# Side-chain requirements for a minibinder against a HEPN domain-containing protein

A helical surface that mixes acidic side chains with exposed nonpolar ones poses an awkward problem: a binder must cover the greasy parts without stripping water from charged groups that it cannot pair. The site examined here, on a HEPN domain-containing protein from Bacteroidota, was of this kind. The binder was a helical miniprotein of 92 residues.

Target sequence: METKVRGLFEEAFQKLEAAGEELCRPEEDVVSFLVCKHSQAAIENFLKGYLLKNNIEPKDYSNISSLYNKCLELNSNFSEIDLSNFTCKSYKPDSRSCTSISKVSGCFDIAGNLNSFLKKEKAFI

Starting binder sequence: MRIPERDLRTIRDFIRLYERLLRQIRRGNDIIIAIILKAFTENERRIEEIIRFYVENATDRGDKALAEYALRAFFEMLRIREEFRRRVAAEQ

Folding the sequences together gives this model.
């Protein structure tokens, strides 16, 4: 249980780092889809790790919306994290939402906000 | 003289990096702060050279104002980097 939770959080950190490194490249060199994909993977793994830490099997939740709603049920403070703008688009084949740096920066910001929230909630201890 | 597009991109990229850094500091995201400071450090000399050149040489009022803002942000980034390094060292 603890080893699997740590693994999910470590992968979330790695994906957040990968998204950040891509986004920090010169704007003309940024592959916006990679920022989006890595940010979404980070969000997914953060939420899965939180559920598993609370003894809830993440496999029962098939998308970020369902993961988030279950986390919100467990801890109403998750309402601080707004996933409305980019999460649904990331699970649909919508290449237009992932083609602009401004839009994928929003997804990265959401992933960063989630990292900060979970640190504040002491989830990574 | 006007800032050519290539150098304008460099200045704007740096400002975007700086403003993101400030946001992550407010959130306490040390992993992201480290990522941003690494990117800054890898490009620091080039960024400074470009900014200082246009502070001295830009004639368009908007370009000069942009370069002067970027120079202030550059000094703040240096200060932030030193504070971050001290904090990380103290935690060891």
């Amino acid at each position: 249980m603890e080893t699997k939770v740590r693994g999910l959080f470590e992968e979330a950190f790695q994906k957040l780092e990968a998204a950040g490194e891509e986004l920090c490249r010169p704007e003309e060199d940024v592959v916006s889809f990679l920022v989006c994909k890595h940010s979404q993977a980070a969000i997914e793994n953060f939420l899965k790790g939180y559920l598993l830490k609370n003894n809830i099997e993440p496999k029962d939740y098939s998308n970020i919306s369902s993961l988030y709603n279950k986390c919100l049920e467990l801890n109403s403070n998750f309402s601080e994290i707004d996933l409305s703008n980019f999460t649904c688009k990331s699970y649909k084949p919508d290449s237009r939402s992932c083609t602009s740096i401004s839009k994928v920066s929003g997804c990265f910001d959401i992933a960063g906000n989630l990292n900060s929230f979970l640190k504040k909630e002491k989830a990574f201890i | 003289m006007r800032i050519p597009e290539r150098d304008l991109r460099t200045i704007r990229d740096f400002i975007r990096l700086y403003e993101r850094l400030l946001r992550q500091i407010r959130r306490g995201n040390d992993i992201i702060i480290a990522i941003i400071l690494k990117a800054f450090t890898e490009n620091e000399r080039r960024i400074e050279e470009i900014i200082r050149f246009y502070v001295e040489n830009a004639t368009d009022r908007g370009d000069k104002a942009l370069a002067e803002y970027a120079l202030r942000a550059f000094f703040e980034m240096l200060r932030i980097r030193e504070e971050f390094r001290r904090r990380v060292a103290a935690e060891q």

All structures and outcomes were computed rather than measured, so each verdict on binding is a prediction from a modelled interface. Each design was compared with its parent, the best design up to that point, and its changes were carried forward only where stated.

## Contacts from the binder's first and second helices

The first design put leucine in place of both Arg27 and Ile32 of the binder, and was expected to bind more weakly. In the parent, Arg27 on the first helix hydrogen-bonded to and lay against target Asn113, while Ile32 on the second helix rested on target Phe108. The variant could not be placed reliably on the target, and this design alone could not show which change was responsible.

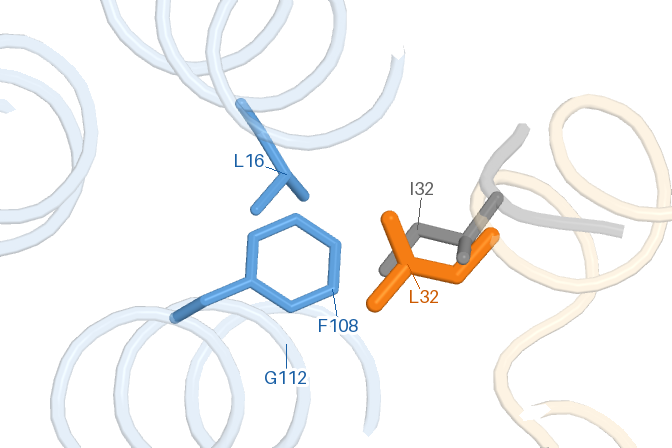
Leucine (orange, new) in place of binder Ile32 (gray, old), with target Leu16, Phe108 and Gly112 in blue. These views use one predicted model apiece and draw its polar contacts as dashes; the text follows the consensus of the predictions, so the two can differ.

Glutamine in place of binder Gly28, together with arginine in place of Ile35, was judged a loss for predicted binding. Gly28, in the loop between the helices, had no lasting contact, whereas Ile35 lay across target Glu17, Gly20 and Glu21. No dependable complex emerged. Arginine may have been too large despite the nearby carboxylates, or the loop may have needed glycine's flexibility.

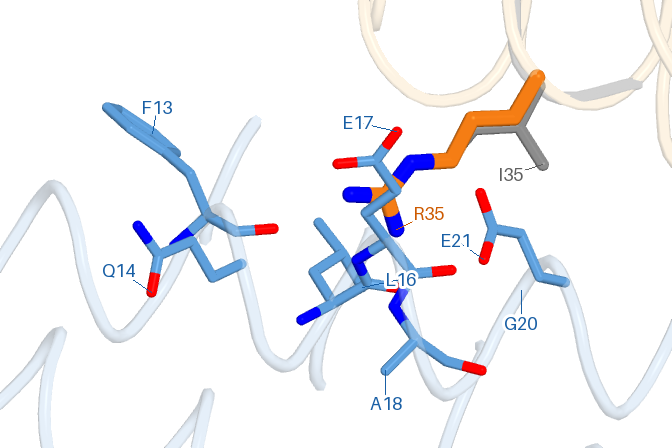
Arginine in place of binder Ile35, overlaid on the parent's pose near target Glu17, Gly20 and Glu21.

Relative to the parent, leucine in place of binder Ile32 alone was predicted to bind worse. The packing against target Phe108 gave way to an uncertain binding position. Because the two side chains are isomers, shape probably mattered here more than hydrophobicity. This change could have accounted for the first design's decline, leaving the effect of leucine at position 27 unresolved.

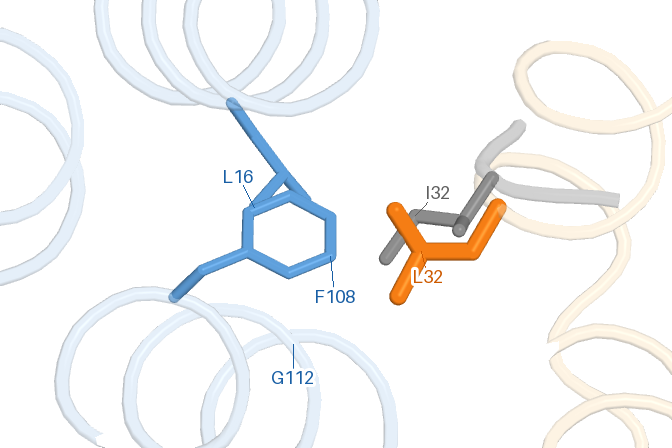
Leucine in place of binder Ile32, beside target Leu16, Phe108 and Gly112.

Methionine in place of binder Asp13 and phenylalanine in place of Arg16 gave a negative computed outcome for binding. Asp13 had touched target Pro26 and hydrogen-bonded to the backbone of target Glu27, a residue against which binder Arg16 also lay. The changes removed a close approach of like charges between the aspartate and glutamate, yet yielded no trustworthy pose. This exposed part of the target may have preferred polar partners.

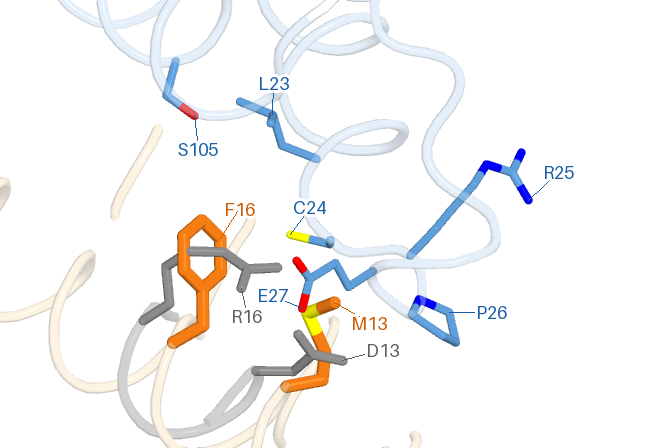
Methionine and phenylalanine in place of binder Asp13 and Arg16, near target Arg25, Pro26 and Glu27.

## The second helix and the loop before it

With proline in place of binder Ile35, predicted binding went up. Proline touched only target Glu21, giving up Glu17 and Gly20, but contacts appeared elsewhere: binder Asn29 hydrogen-bonded to target Asn115, binder Ile31 met target Glu17, and binder Ile36 met target Cys24. Although proline usually strains a helix, its smaller bulk may have let neighbouring residues settle closer. This design became the parent.

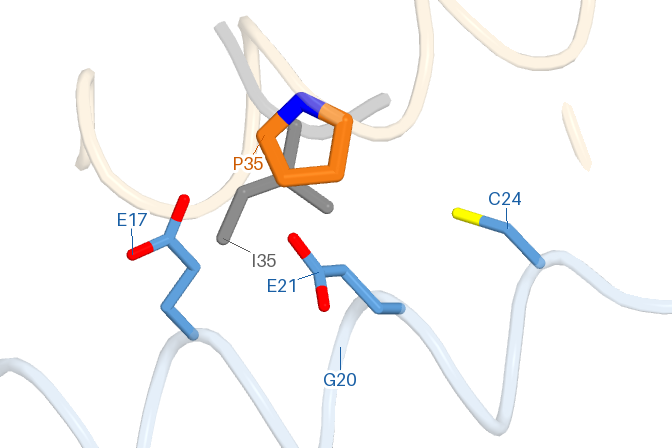
Proline in place of binder Ile35, facing target Glu17, Gly20, Glu21 and Cys24.

Applied to this parent, leucine in place of Asn29 and tyrosine in place of Pro35 strongly disfavored modelled binding. Asn29 had hydrogen-bonded to target Asn115, Ser116 and the backbone of Gly112, which a leucine side chain cannot do. Tyrosine brought a large ring to where proline had met target Glu21. Either could have been harmful, and the complex was too uncertain to distinguish them.

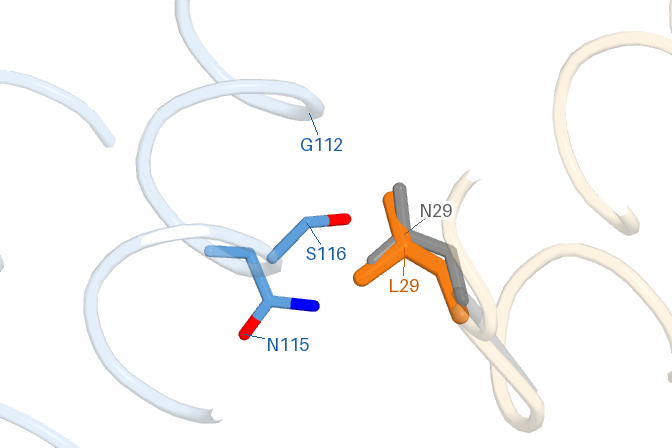
Leucine in place of binder Asn29, overlaid on the parent's pose beside target Gly112, Asn115 and Ser116.

Putting valine in place of binder Pro35 was expected to tighten binding. Valine kept the contact with target Glu21 and recovered Glu17 and Gly20, while binder Ala39 again reached target Cys24. A glycine leaves a shallow hollow on a helix, and valine plausibly suited this one without the extra bulk of isoleucine or the backbone strain of proline. Val35 was carried forward.

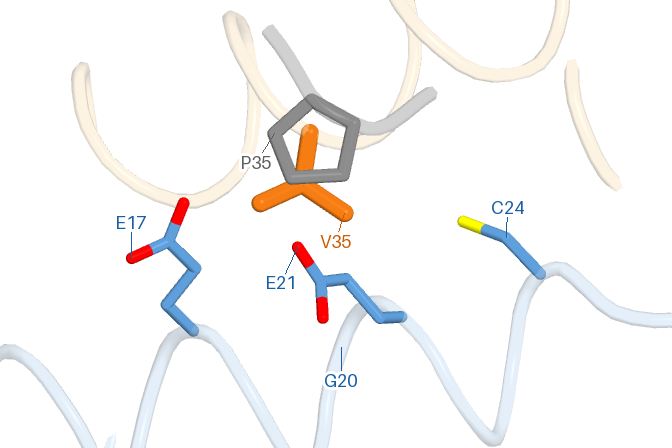
Valine in place of binder Pro35, facing target Glu17, Gly20, Glu21 and Cys24.

Methionine in place of binder Ile31 counted as a setback for predicted binding. Both residues touched target Phe13, but methionine exchanged target Glu17 for Leu16. Binder Arg27 also lost its hydrogen bonds to target Asn113 and Ser116, and binder Asn29 its bond to the target Gly112 backbone. The longer side chain may have shifted the adjoining loop.

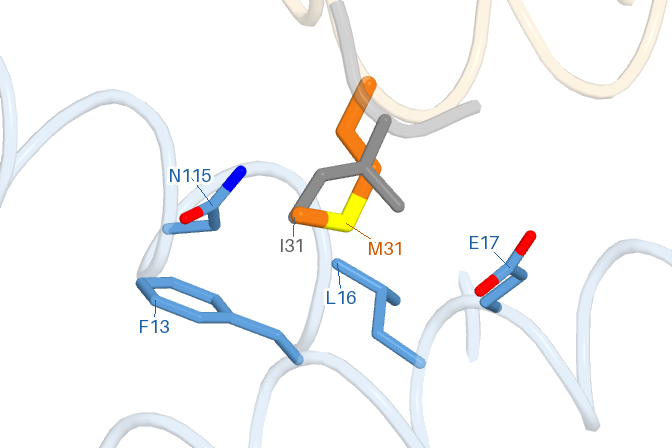
Methionine in place of binder Ile31, among target Phe13, Leu16, Glu17 and Asn115.

## The arginines of the first helix

Compared with the parent, tyrosine in place of binder Arg20 was predicted to bind far worse. Arginine had only grazed target Leu23, Ser105, Phe108 and Asp109. Tyrosine packed against Leu23 and Phe108, while binder Asn29 lost its bond to the target Gly112 backbone. Burying an unpaired hydroxyl may have been costly, but the contacts did not explain so large a decline.

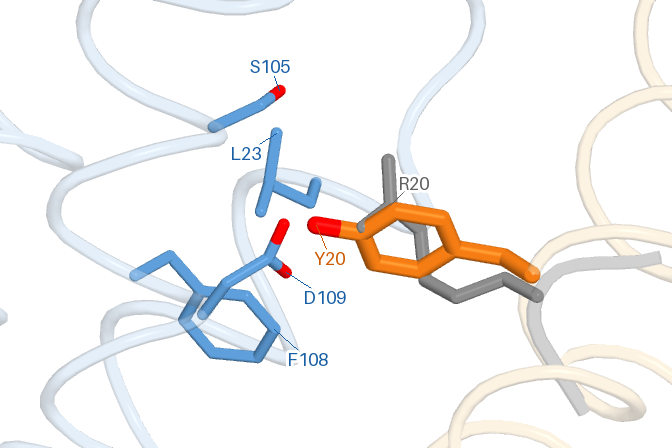
Tyrosine in place of binder Arg20, near target Leu23, Ser105, Phe108 and Asp109.

For isoleucine in place of binder Arg16, the computed effect on binding was strongly negative. In this parent, Arg16 hydrogen-bonded to the backbone of target Leu23 and Arg25, where a helix ran into a loop. Carbonyl groups at a helix end lack their usual partners and suit a guanidinium donor. Isoleucine offered no such donor, and the variant found no convincing position on the target.

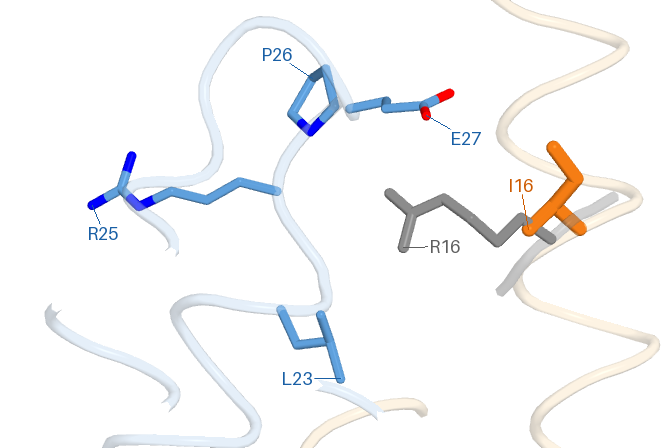
Isoleucine in place of binder Arg16, beside target Leu23, Arg25, Pro26 and Glu27.

With lysine in place of binder Arg16, predicted binding went down. Lysine formed a salt bridge with target Glu27 instead of bonding to the backbone, and binder Ala39 lost contact with target Cys24. Keeping the charge was less damaging than introducing isoleucine, but apparently could not replace arginine's hydrogen-bonding geometry.

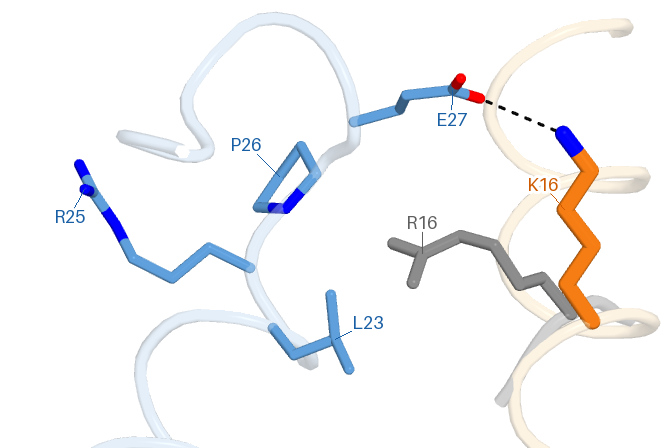
Lysine in place of binder Arg16, beside target Leu23, Arg25, Pro26 and Glu27.

Applied together, lysine in place of binder Arg27 and histidine in place of Asn29 sharply disfavored computed binding. Lysine retained the salt bridge to target Asp109, but the position lost its hydrogen bonds to target Asn113 and Ser116. Histidine packed against and bonded to target Gly112 and Asn113 and also reached Ser116, while the bond to Asn115 disappeared. The new contacts evidently did not compensate, although neither change could be blamed separately.

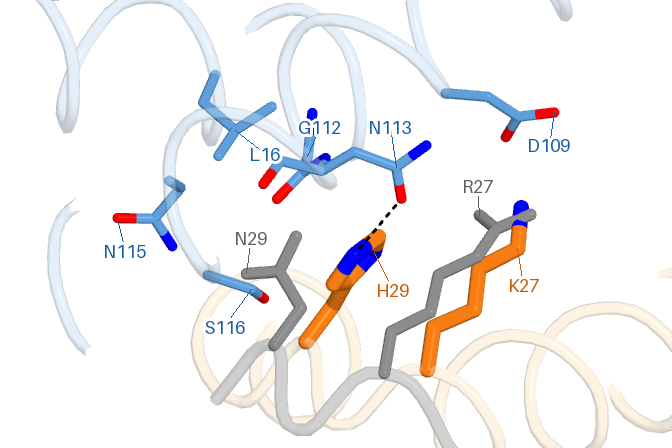
Lysine and histidine in place of binder Arg27 and Asn29, near target Asp109, Gly112, Asn113, Asn115 and Ser116.

Introducing threonine in place of binder Arg20 was expected to make binding much weaker. Arginine's glancing contacts gave way to no persistent contact at all, and binder Asn29 again lost its bond to target Gly112. Threonine was probably too short to reach target Leu23 and Phe108, and it is also a poorer helix former.

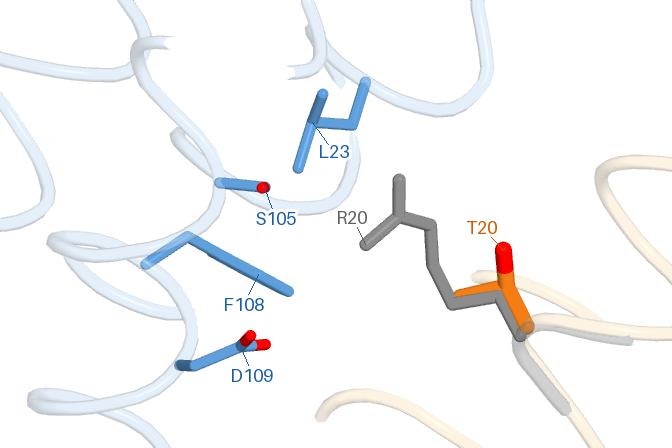
Threonine in place of binder Arg20, near target Leu23, Ser105, Phe108 and Asp109.

## The charged margins of the interface

Alanine in place of binder Asp30 was judged a heavy loss for predicted binding. The aspartate, at the start of the second helix, had formed a salt bridge with target Lys119, and without it no reliable complex was obtained. The missing charge pair was the simplest explanation, though aspartate can also stabilize the first turn of a helix.

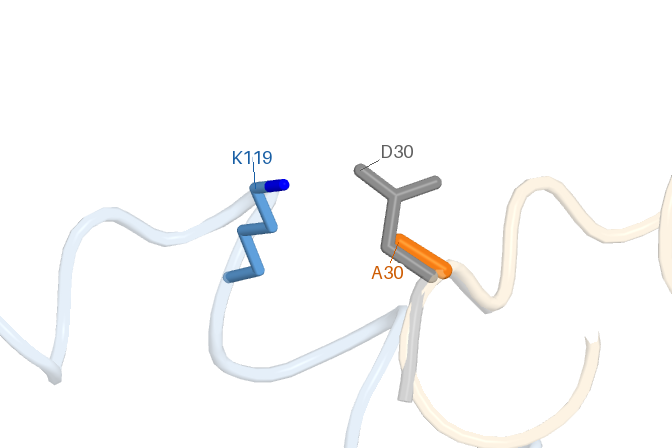
Alanine in place of binder Asp30, opposite target Lys119.

Relative to the parent, glycine in place of binder Arg16 with phenylalanine in place of Asp30 was predicted to bind far worse. These changes removed the groups that had engaged the target backbone at Leu23 and Arg25 and the charge of target Lys119. The binder's placement became uncertain, as it had when either position received a nonpolar residue alone.

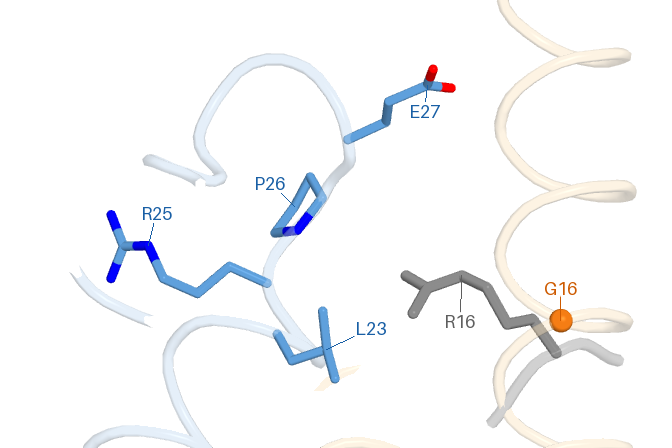
Glycine in place of binder Arg16, beside target Leu23, Arg25, Pro26 and Glu27.

Lysine in place of binder Arg9 gave a strongly negative computed result for binding. The salt bridge to target Glu28 survived, but the distant binder Asn29 lost its hydrogen bonds to target Gly112 and Asn115. The local contacts did not explain the result; possibly the shorter lysine held its partner only by displacing the whole binder.

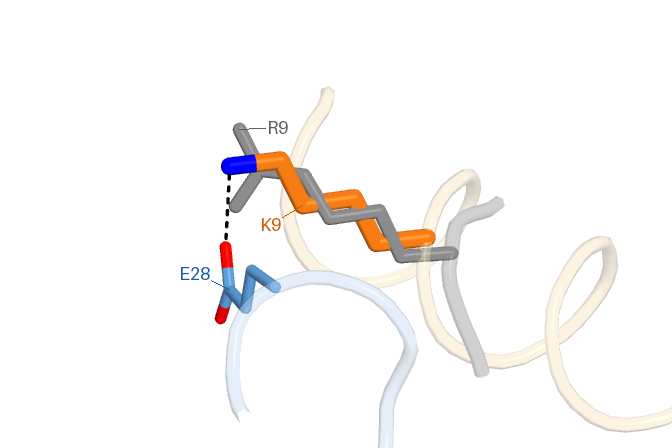
Lysine in place of binder Arg9, opposite target Glu28.

With leucine in place of binder Arg16, predicted binding fell steeply. Leucine could not bond to the backbone of target Leu23 and Arg25, and no well-defined pose remained. Since leucine is comfortable in helices, the result pointed to missing polar interactions more than to a destabilized binder.

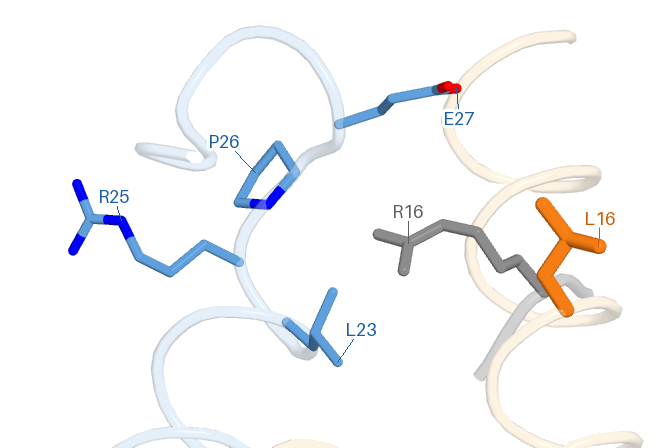
Leucine in place of binder Arg16, beside target Leu23, Arg25, Pro26 and Glu27.

## The middle of the interface

Applied to the parent, lysine in place of Arg20 and leucine in place of Val35 greatly disfavored modelled binding. Arg20 had made only light contact, while Val35 had fitted against target Glu17, Gly20 and Glu21. The variant could not be positioned with confidence. Crowding by leucine would agree with the other large residues tried at position 35, but its effect was not separated from that of lysine.

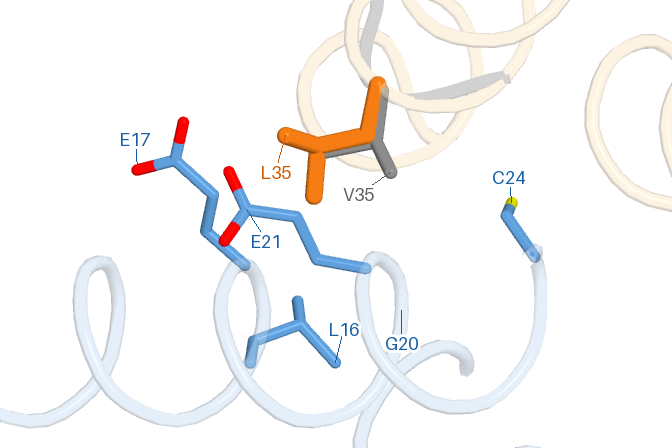
Leucine in place of binder Val35, overlaid on the parent's pose near target Glu17, Gly20, Glu21 and Cys24.

Putting phenylalanine in place of binder Arg20 and proline in place of Arg61 was expected to make binding much tighter. Where arginine had merely brushed the surface, phenylalanine packed against target Leu23, Cys24 and Phe108. Position 61, on the third helix, had no steady contact before or after. The ring was therefore the likelier cause, although no design isolated it. Lacking tyrosine's hydroxyl, it could plausibly enter this nonpolar patch without burying a polar group.

Binder Val35 lost contact with target Gly20, and binder Asn29 its bond to target Gly112, suggesting that loss of that bond alone had not caused the earlier declines. Both changes were kept.

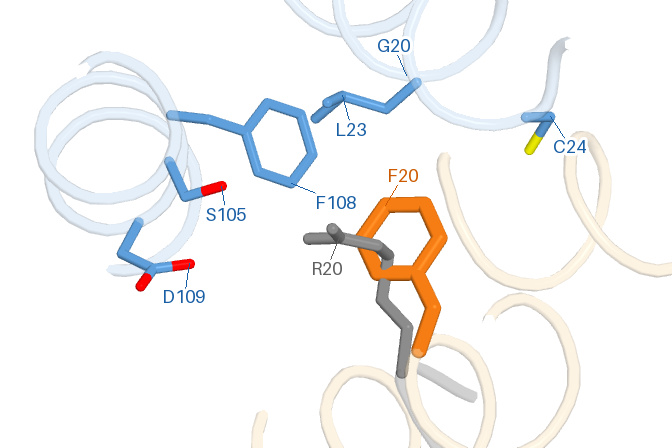
Phenylalanine in place of binder Arg20, near target Leu23, Cys24 and Phe108.

## The whole interface

The best design carried Phe20, Val35 and Pro61. Its interface was modelled with confidence, and it was predicted to bind far better than the start.

Final binder sequence: MRIPERDLRTIRDFIRLYEFLLRQIRRGNDIIIAVILKAFTENERRIEEIIRFYVENATDPGDKALAEYALRAFFEMLRIREEFRRRVAAEQ

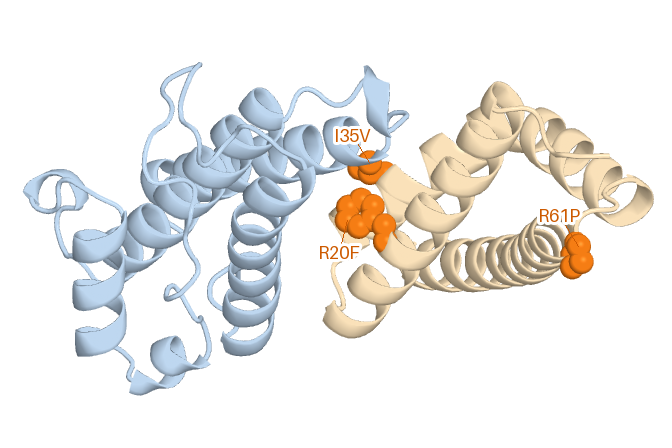
The final complex, with the target in pale blue, the binder in pale orange and the changed side chains Phe20, Val35 and Pro61 as orange spheres.

The predictions favored a closely fitted nonpolar centre. Phenylalanine at binder position 20, tested only alongside Pro61, covered target Leu23, Cys24 and Phe108, with binder Leu17, Ile36 and Ala39 also surrounding the cysteine. Isoleucine was preferred at binder position 31, against target Phe13 and Glu17, and at 32, against target Leu16 and Phe108. Compact valine suited position 35, between target Glu17 and Glu21.

Around this centre, the predictions favored specific polar groups on the binder: Arg9 for target Glu28, Arg16 for the backbone of target Leu23 and Arg25, and Asp30, although its bridge to target Lys119 was not among the final contacts. Binder Asp13 bonded to the target Glu27 backbone, Arg27 to target Asp109, Asn113 and Ser116, and Asn29 to target Asn115, but these positions were changed only in combination. The predictions argued against lysine at binder positions 9 and 16, nonpolar residues at 16 and 30, tyrosine or threonine at 20, methionine at 31, leucine at 32 and, more tentatively, anything larger than valine at 35.